Side-chain changes in a nanobody designed against Cas2

The target was the bacterial CRISPR-associated endoribonuclease Cas2: MARRRHLIAYDIADERRLRRVVKVMESYGERLQYSVFLCDMSPGGLARWRSEILDVIDLSVDSVVVIDVGSPGQEDLTVIGAPRTLPRSGAMIV

The starting binder was a nanobody (VHH): QVQLVESGGGLVQPGGSLRLSCAASGSILGMDIVGWYRQAPGEQRESVASMSRMGNTNYADSVKGRFTISRDNAKNTVALQMNSLKPEDTAVYYCHAFDVGSSSDDDYWGQGTQVTVSS

Predicted starting complex, target first:
């Protein structure tokens, strides 16, 4: 299945849950900034990711935002300032 | 390095109130989590209250409705307002800051301040 690129941002209010969320995110993608990841996932990967995140977060206080930004390498991604680790292919550094 | 210094602990009667304060030597605005832990004799250290960078709060069930965490970014401080104190709240309270950094996870702890709730 073709992978789609997702920009994922989160706000987690507890240290233990935050550590667990970061481990999940690191298994699916690359950190762009504090609490912001870029993850290339197939539809099946996205479903698994969603299940793992729901097992970790507290829905009453935590939040996660997911934006599908298209096929990897097709997005208009620009990094201004200090270099960041980005997923391979499709990333641009300015 | 961030240094954290707690103040405001002491002896108080059941039903009383205390306000703990934590002053930081470096900016706490960039920390992923700031908060308070406590440890009673013979027990494990437990999270009491925490706050995310965005200001969302989390509380232990045992203190919900009685304790309030707040942050003063201009003064670079974190506070814990403790109301309706019970003998079970007796513990050493630690200020805590945590950052999931690009190079390492960083935990910062204060020295602790004693809170004793007794008649």
């Amino acid at each position: 299945m073709a992978r789609r690129r997702h920009l994922i941002a989160y706000d987690i209010a507890d240290e233990r849950r935050l550590r667990r969320v970061v481990k999940v995110m690191e298994s699916y993608g690359e950190r762009l900034q504090y609490s912001v990841f870029l993850c290339d996932m197939s539809p099946g990967g996205l479903a698994r990711w969603r299940s793992e995140i729901l097992d970790v977060i507290d829905l009453s206080v935590d939040s996660v935002v997911v934006i599908d930004v298209g096929s990897p390498g097709q997005e208009d991604l620009t990094v201004i300032g200090a270099p960041r680790t980005l997923p391979r292919s499709g990333a641009m550094i300015v | 390095q961030v240094q954290l210094v707690e103040s405001g602990g002491g002896l108080v009667q059941p039903g009383g109130s205390l306000r703990l304060s934590c002053a930081a030597s470096g900016s706490i605005l960039g920390m992923d989590i700031v908060g308070w832990y406590r440890q009673a004799p013979g027990e494990q250290r437990e999270s009491v209250a925490s706050m995310s960078r965005m200001g969302n709060t989390n509380y232990a069930d045992s203190v919900k409705g009685r304790f309030t965490i707040s942050r003063d970014n201009a003064k670079n401080t974190v506070a814990l307002q403790m109301n309706s104190l019970k003998p079970e709240d007796t513990a050493v309270y630690y200020c805590h800051a945590f950052d999931v950094g690009s190079s390492s996870d960083d935990d910062y702890w204060g020295q602790g301040t004693q809170v004793t709730v007794s008649s």

The site on Cas2 combined a helical face bearing Glu15, Leu18, Arg19 and Val22 with nearby strand and loop residues, including Asp11, Ala13 and Tyr34. The binder's CDR2 lay near Asp11, while CDR1 and CDR3 covered the helix. Residues are numbered sequentially along each chain, without an antibody scheme. All structures and shifts in binding were computed, not measured.

The first step introduced N56H into CDR2 and brought a predicted decline in binding. Asn56 had hydrogen-bonded to the target's Asp11 and Val61 backbone. A rigid histidine ring may not reproduce those bonds, but the variant gave no reliable structure to confirm this.

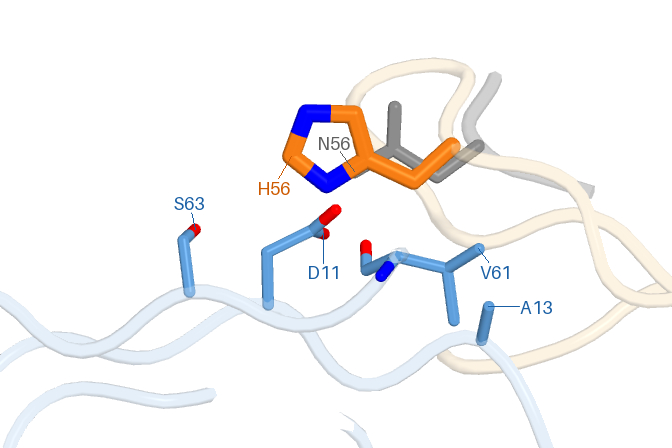
N56H beside Cas2 Asp11 and Val61, with the old side chain gray, the new one orange and target residues blue. Only one of the repeated predictions is pictured each time, with dashes for its possible hydrogen bonds; only those that persist from model to model count as bonds in the text.

In the mutant carrying S52H, D99W and V100I, modelled binding was greatly diminished. Ser52 had bonded to Cas2 Asp11, Asp99 had rested against Tyr34, and Val100 against Leu18 and Val22. All three replacements added bulk, but the placement became uncertain and none could be singled out.

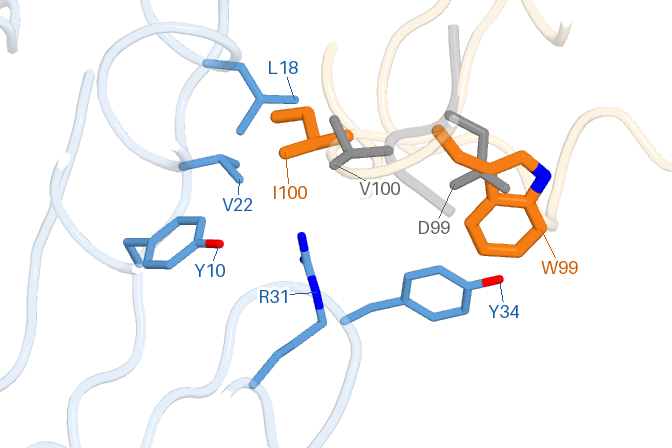
V100I and D99W overlaid on the earlier pose, near Cas2 Leu18, Val22 and Tyr34.

For I33L with D107S, binding was expected to hold, so the starting design remained the current lead. Leu33 kept isoleucine's contacts and also reached Cas2 Glu15. Ser107 gave up a salt bridge to the target's Arg19 but removed a negative charge beside Glu15, effects that may have cancelled.

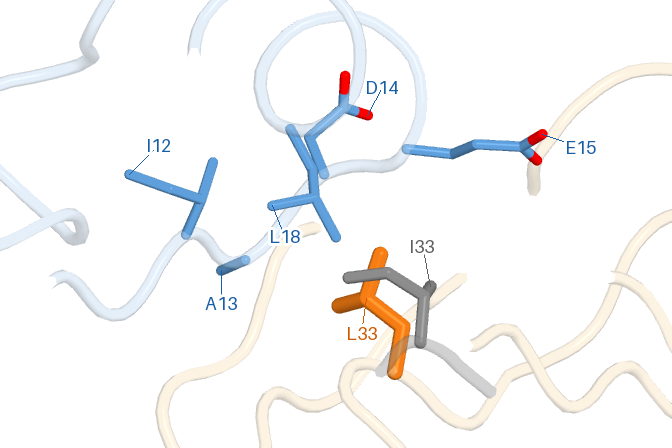
I33L among Cas2 Ala13, Asp14, Glu15 and Leu18.

In the calculations, S52Y appeared to compromise binding severely. The small serine had fitted against Cas2 Ala13 while bonding to Asp11. No dependable pose emerged for tyrosine, whose ring probably lacked room, as histidine's may have earlier.

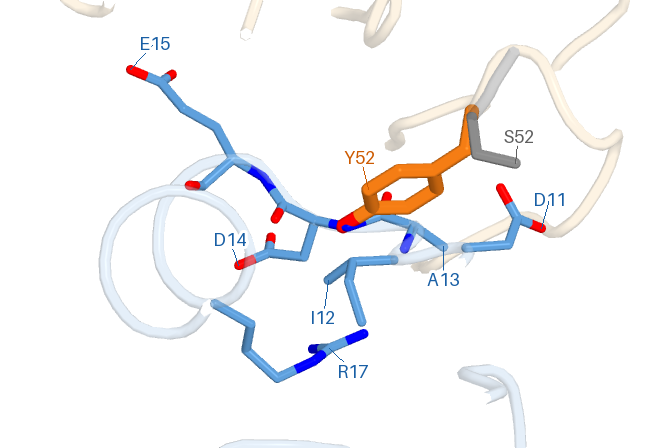
S52Y overlaid on the earlier pose, near Cas2 Asp11 and Ala13.

Introduced into CDR3, F98W and V100L gave a predicted affinity that was badly compromised. Phe98 and Val100 had together covered Glu15, Leu18, Arg19 and Val22 on the target helix. Enlarging both may have crowded this surface, although the new arrangement was too uncertain to interpret.

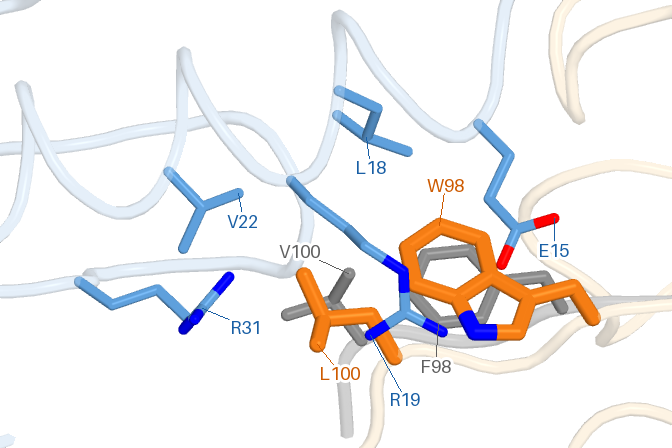
F98W and V100L beside Cas2 Glu15, Leu18, Arg19 and Val22.

Introducing D99A into CDR3 produced a predicted improvement in binding, and this design became the current lead. Alanine lay against Cas2 Tyr34 as aspartate had, and the backbone of the binder's Met54 gained a hydrogen bond to Asp11. A methyl group plausibly suited the aromatic neighbor better than a carboxylate, which is costly to shield from water.

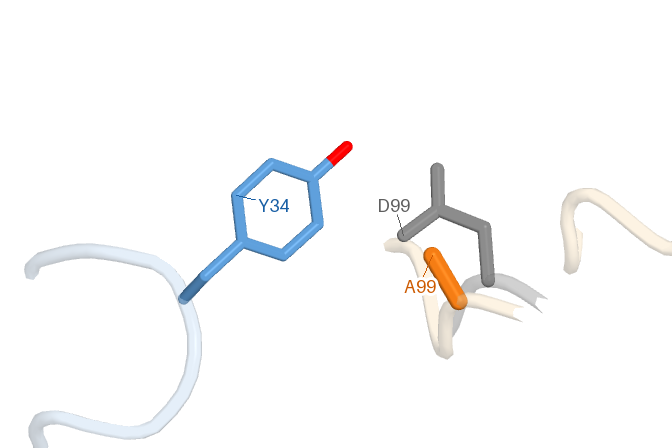
D99A next to Cas2 Tyr34.

In the N56R and G101R mutant, computed binding was preserved, and neither change was kept. Arg56 retained asparagine's bond to the Cas2 Val61 backbone, formed a salt bridge with Asp11 and bonded to Ser63, while Arg101 only grazed Tyr34. Contacts lost by the binder's Ser52 and Met54 may have offset these gains.

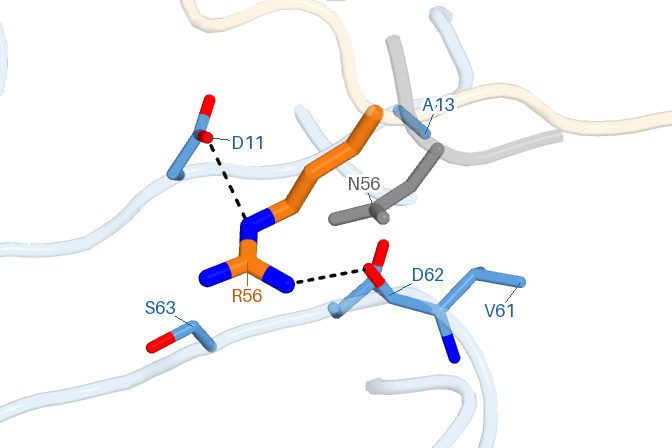
N56R near Cas2 Asp11, Val61 and Ser63.

For S102V with D105M, both in CDR3, the model expected binding to fall. Met105 exchanged a salt bridge with Cas2 Arg19 for nonpolar contact with Arg19 and Val22, and position 102 lost its faint contact with Arg31. The missing charge pair was a plausible cause, though it was not tested separately.

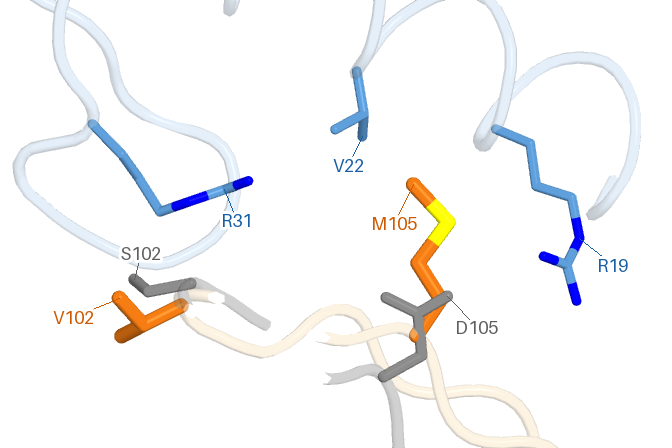
D105M and S102V with Cas2 Arg19, Val22 and Arg31.

According to the prediction, D32E with G101R boosted binding, and both entered the current lead. In CDR1, Asp32 had simply leaned on Cas2 Leu18, whereas the longer glutamate also reached Tyr34 and hydrogen-bonded to the side chain and backbone of Ser35. Arg101 added a bond to Tyr34. Its earlier appearance in a neutral pair hinted that Glu32 mattered, but the contributions were not isolated.

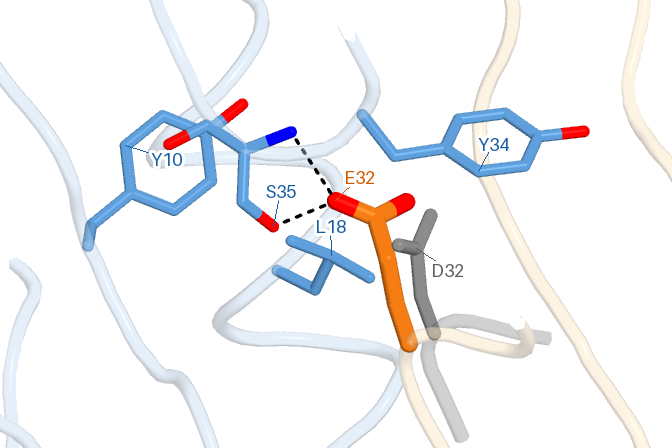
D32E among Cas2 Tyr10, Leu18, Tyr34 and Ser35.

Placed in this design, F98L and D105M gave a sharply reduced predicted affinity. The pair removed an aromatic ring from the target helix along with a salt bridge to Arg19. The variant could not be positioned reliably, leaving the share of each change unknown.

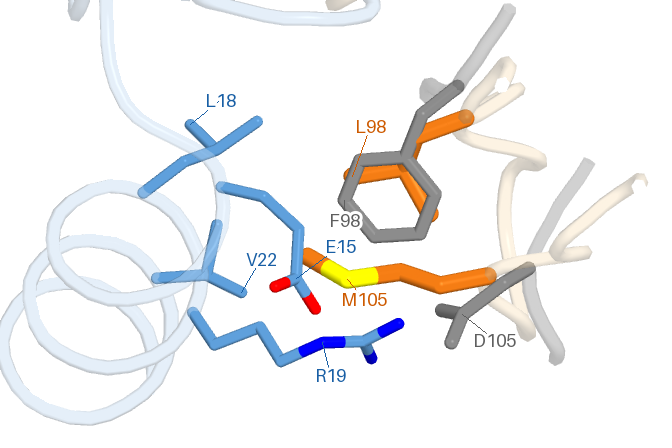
F98L and D105M beside Cas2 Glu15, Leu18, Arg19 and Val22.

Introducing R53N into CDR2 led to a decline in modelled binding. Arg53 had only brushed Cas2 Asp11, Tyr34 and Ser35, and asparagine brushed Asp11 alone. Such light contacts did not readily explain the loss.

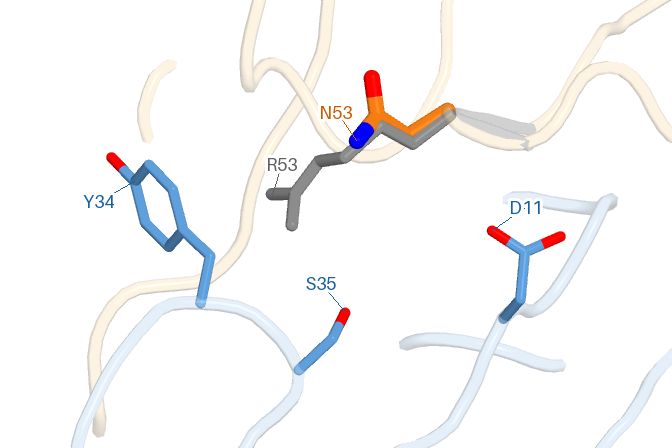
R53N near Cas2 Asp11, Tyr34 and Ser35.

The mutant combining G30R, T57K and F98W showed greatly diminished binding in the prediction. Gly30 and Thr57 had been peripheral, while Phe98 sat directly on the target helix. No trustworthy pose resulted. Trp98 had now featured in two large losses, suggesting a poor fit, though never as a lone change.

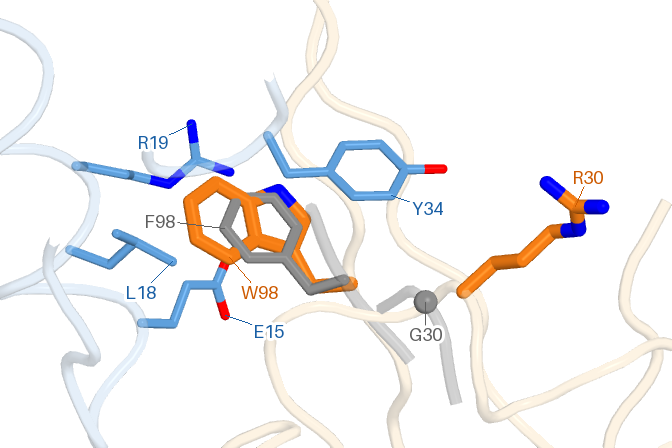
F98W and G30R with Cas2 Glu15, Leu18, Arg19 and Tyr34.

For S50L with V100K, binding was expected to fall steeply. Ser50 had bonded to the backbone of Cas2 Ala13, and Val100 had covered Leu18 and Val22. The binder now shifted away, leaving Leu50 loosely near the target's Ala47 and Arg50, and Lys100 without a stable partner. Either losing the hydroxyl or putting a charge on a hydrophobic patch could have been responsible.

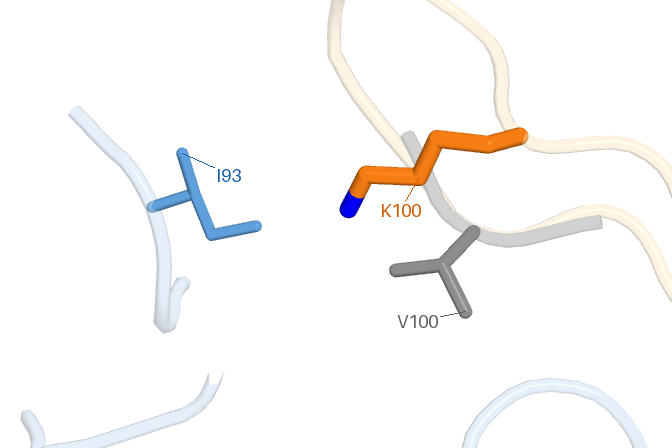
V100K with the old binder overlaid on the new pose, showing Cas2 Ile93.

As computed, S103Y appeared neutral and was not retained. Neither serine nor tyrosine at this CDR3 position engaged the target consistently, which probably explained the indifference.

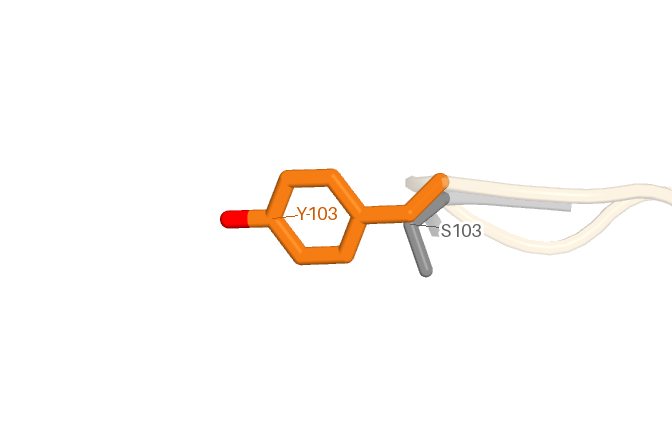
S103Y, with no Cas2 residue close enough to draw.

Introduced together, I33L, N58M and F98L gave an improved predicted affinity and were carried forward. Leu33 touched Cas2 Ala13 in place of Leu18. Met58 gave up asparagine's hydrogen bond to Arg17 and lay against Ala13 and Val61, while Leu98 kept only Glu15 among phenylalanine's partners. Elsewhere, the binder's Val100 reached Arg19 and its Ser102 bonded to Glu26. The gain may have reflected collective repacking, and no single change could claim it.

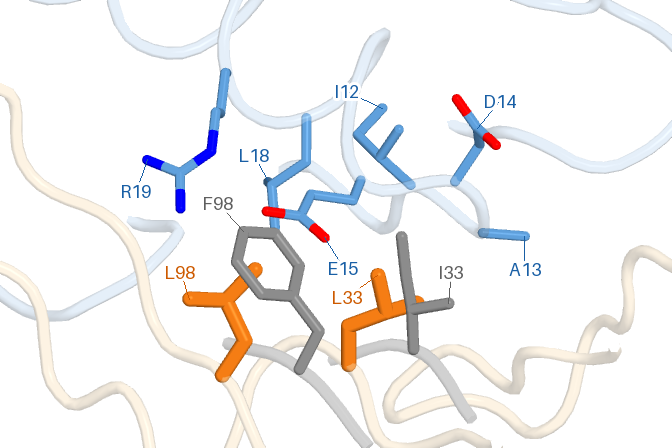
I33L and F98L near Cas2 Ala13, Glu15, Leu18 and Arg19.

Introducing S103Y into the new current lead brought no shift in predicted binding. Once more, neither side chain found a lasting partner on Cas2, and serine stayed.

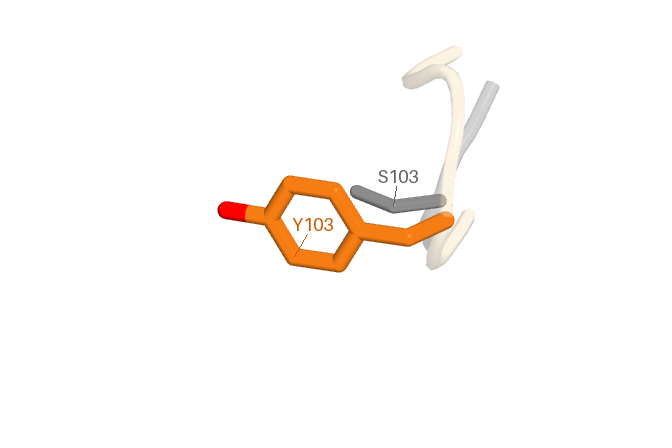
S103Y, without any target residue in drawing range.

In the H96L and A99F mutant, modelled binding was diminished. Leu96 sat more firmly against Cas2 Glu15 than histidine had, and Phe99 still met Tyr34. However, the binder's Ser102 lost a hydrogen bond to Glu26 and its Asp105 lost the salt bridge to Arg19, suggesting that the pair disturbed the rest of CDR3.

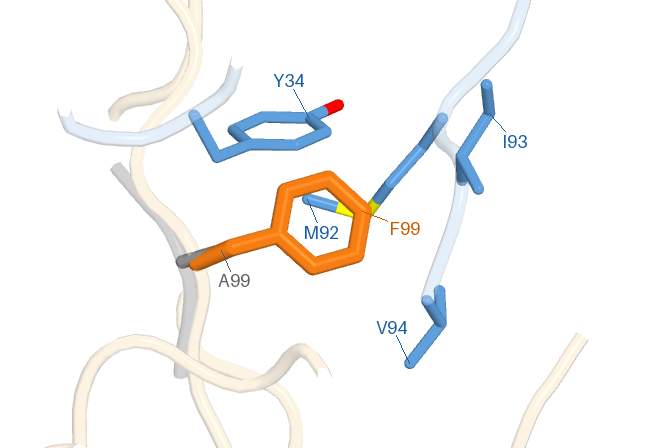
A99F near Cas2 Tyr34, Met92, Ile93 and Val94.

For N56R alone, the model expected binding to hold, and the current lead was unchanged. Arginine kept the bond to the Cas2 Val61 backbone and also lay along that residue, but formed no salt bridge to Asp11.

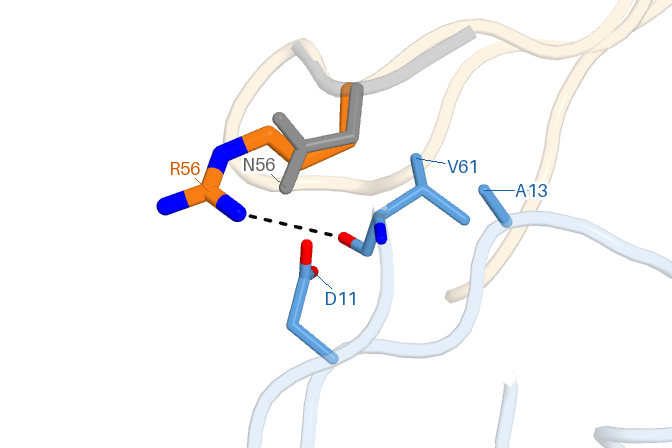
N56R beside Cas2 Asp11, Ala13 and Val61.

In the calculations, N56R with V100F appeared to boost binding, and both were adopted. Phe100 retained valine's contacts with Cas2 Leu18, Arg19 and Val22 and its backbone bond to Arg31. Arg56 now paired with Asp11, and the binder's Glu32 and Arg53 gained bonds to Tyr10 and the Tyr34 backbone, respectively, although Ser102 let go of Glu26. Because N56R alone had been neutral, V100F made the difference, perhaps by covering the hydrophobic patch more fully or by cooperating with Arg56.

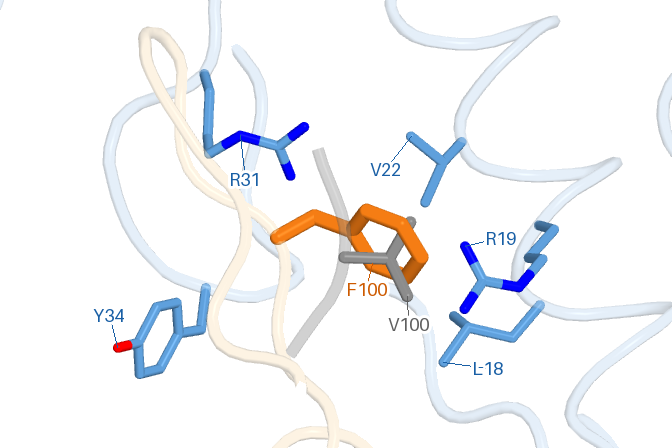
V100F among Cas2 Leu18, Arg19, Val22 and Arg31.

This design was the best overall and was predicted to bind far better than the start. It carried D32E, I33L, N56R, N58M, F98L, D99A, V100F and G101R.

Final sequence: QVQLVESGGGLVQPGGSLRLSCAASGSILGMELVGWYRQAPGEQRESVASMSRMGRTMYADSVKGRFTISRDNAKNTVALQMNSLKPEDTAVYYCHALAFRSSSDDDYWGQGTQVTVSS

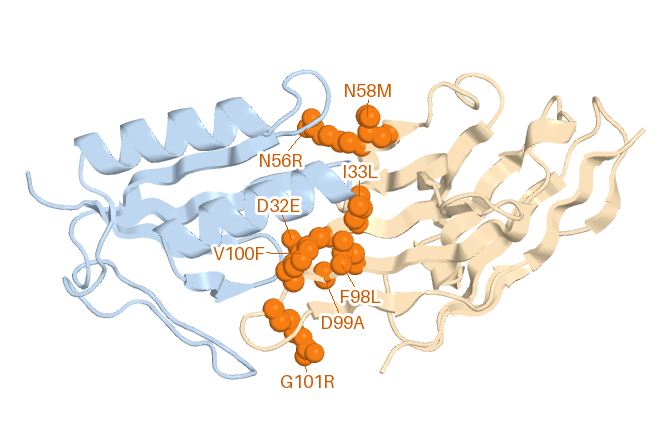
The final complex, with Cas2 pale blue, the binder pale orange and side chains that differ from the start as orange spheres.

Taken together, the predictions favored hydrophobic cover for the Cas2 helix and its surroundings, with the binder's Phe100 over Leu18 and Val22, Leu33 and Leu98 around Glu15, and Met58 against Ala13 and Val61. Near the target's Tyr34 and Ser35, they favored a small, uncharged residue at binder position 99 and the long polar pair Glu32 and Arg101. The binder's Ser50 and Ser52 supplied compact hydrogen-bonding groups for the Ala13 backbone and Asp11, framework Tyr37 bonded to Glu15, and Asp107 balanced Arg19. Position 53 preferred arginine to asparagine, whereas position 56 accepted either.

The predictions disfavored a bulky ring at binder position 52 and histidine at 56. They also weighed against Leu50, Trp98, large aromatics at 99, Lys100 and Met105, although each of these was seen only alongside other changes.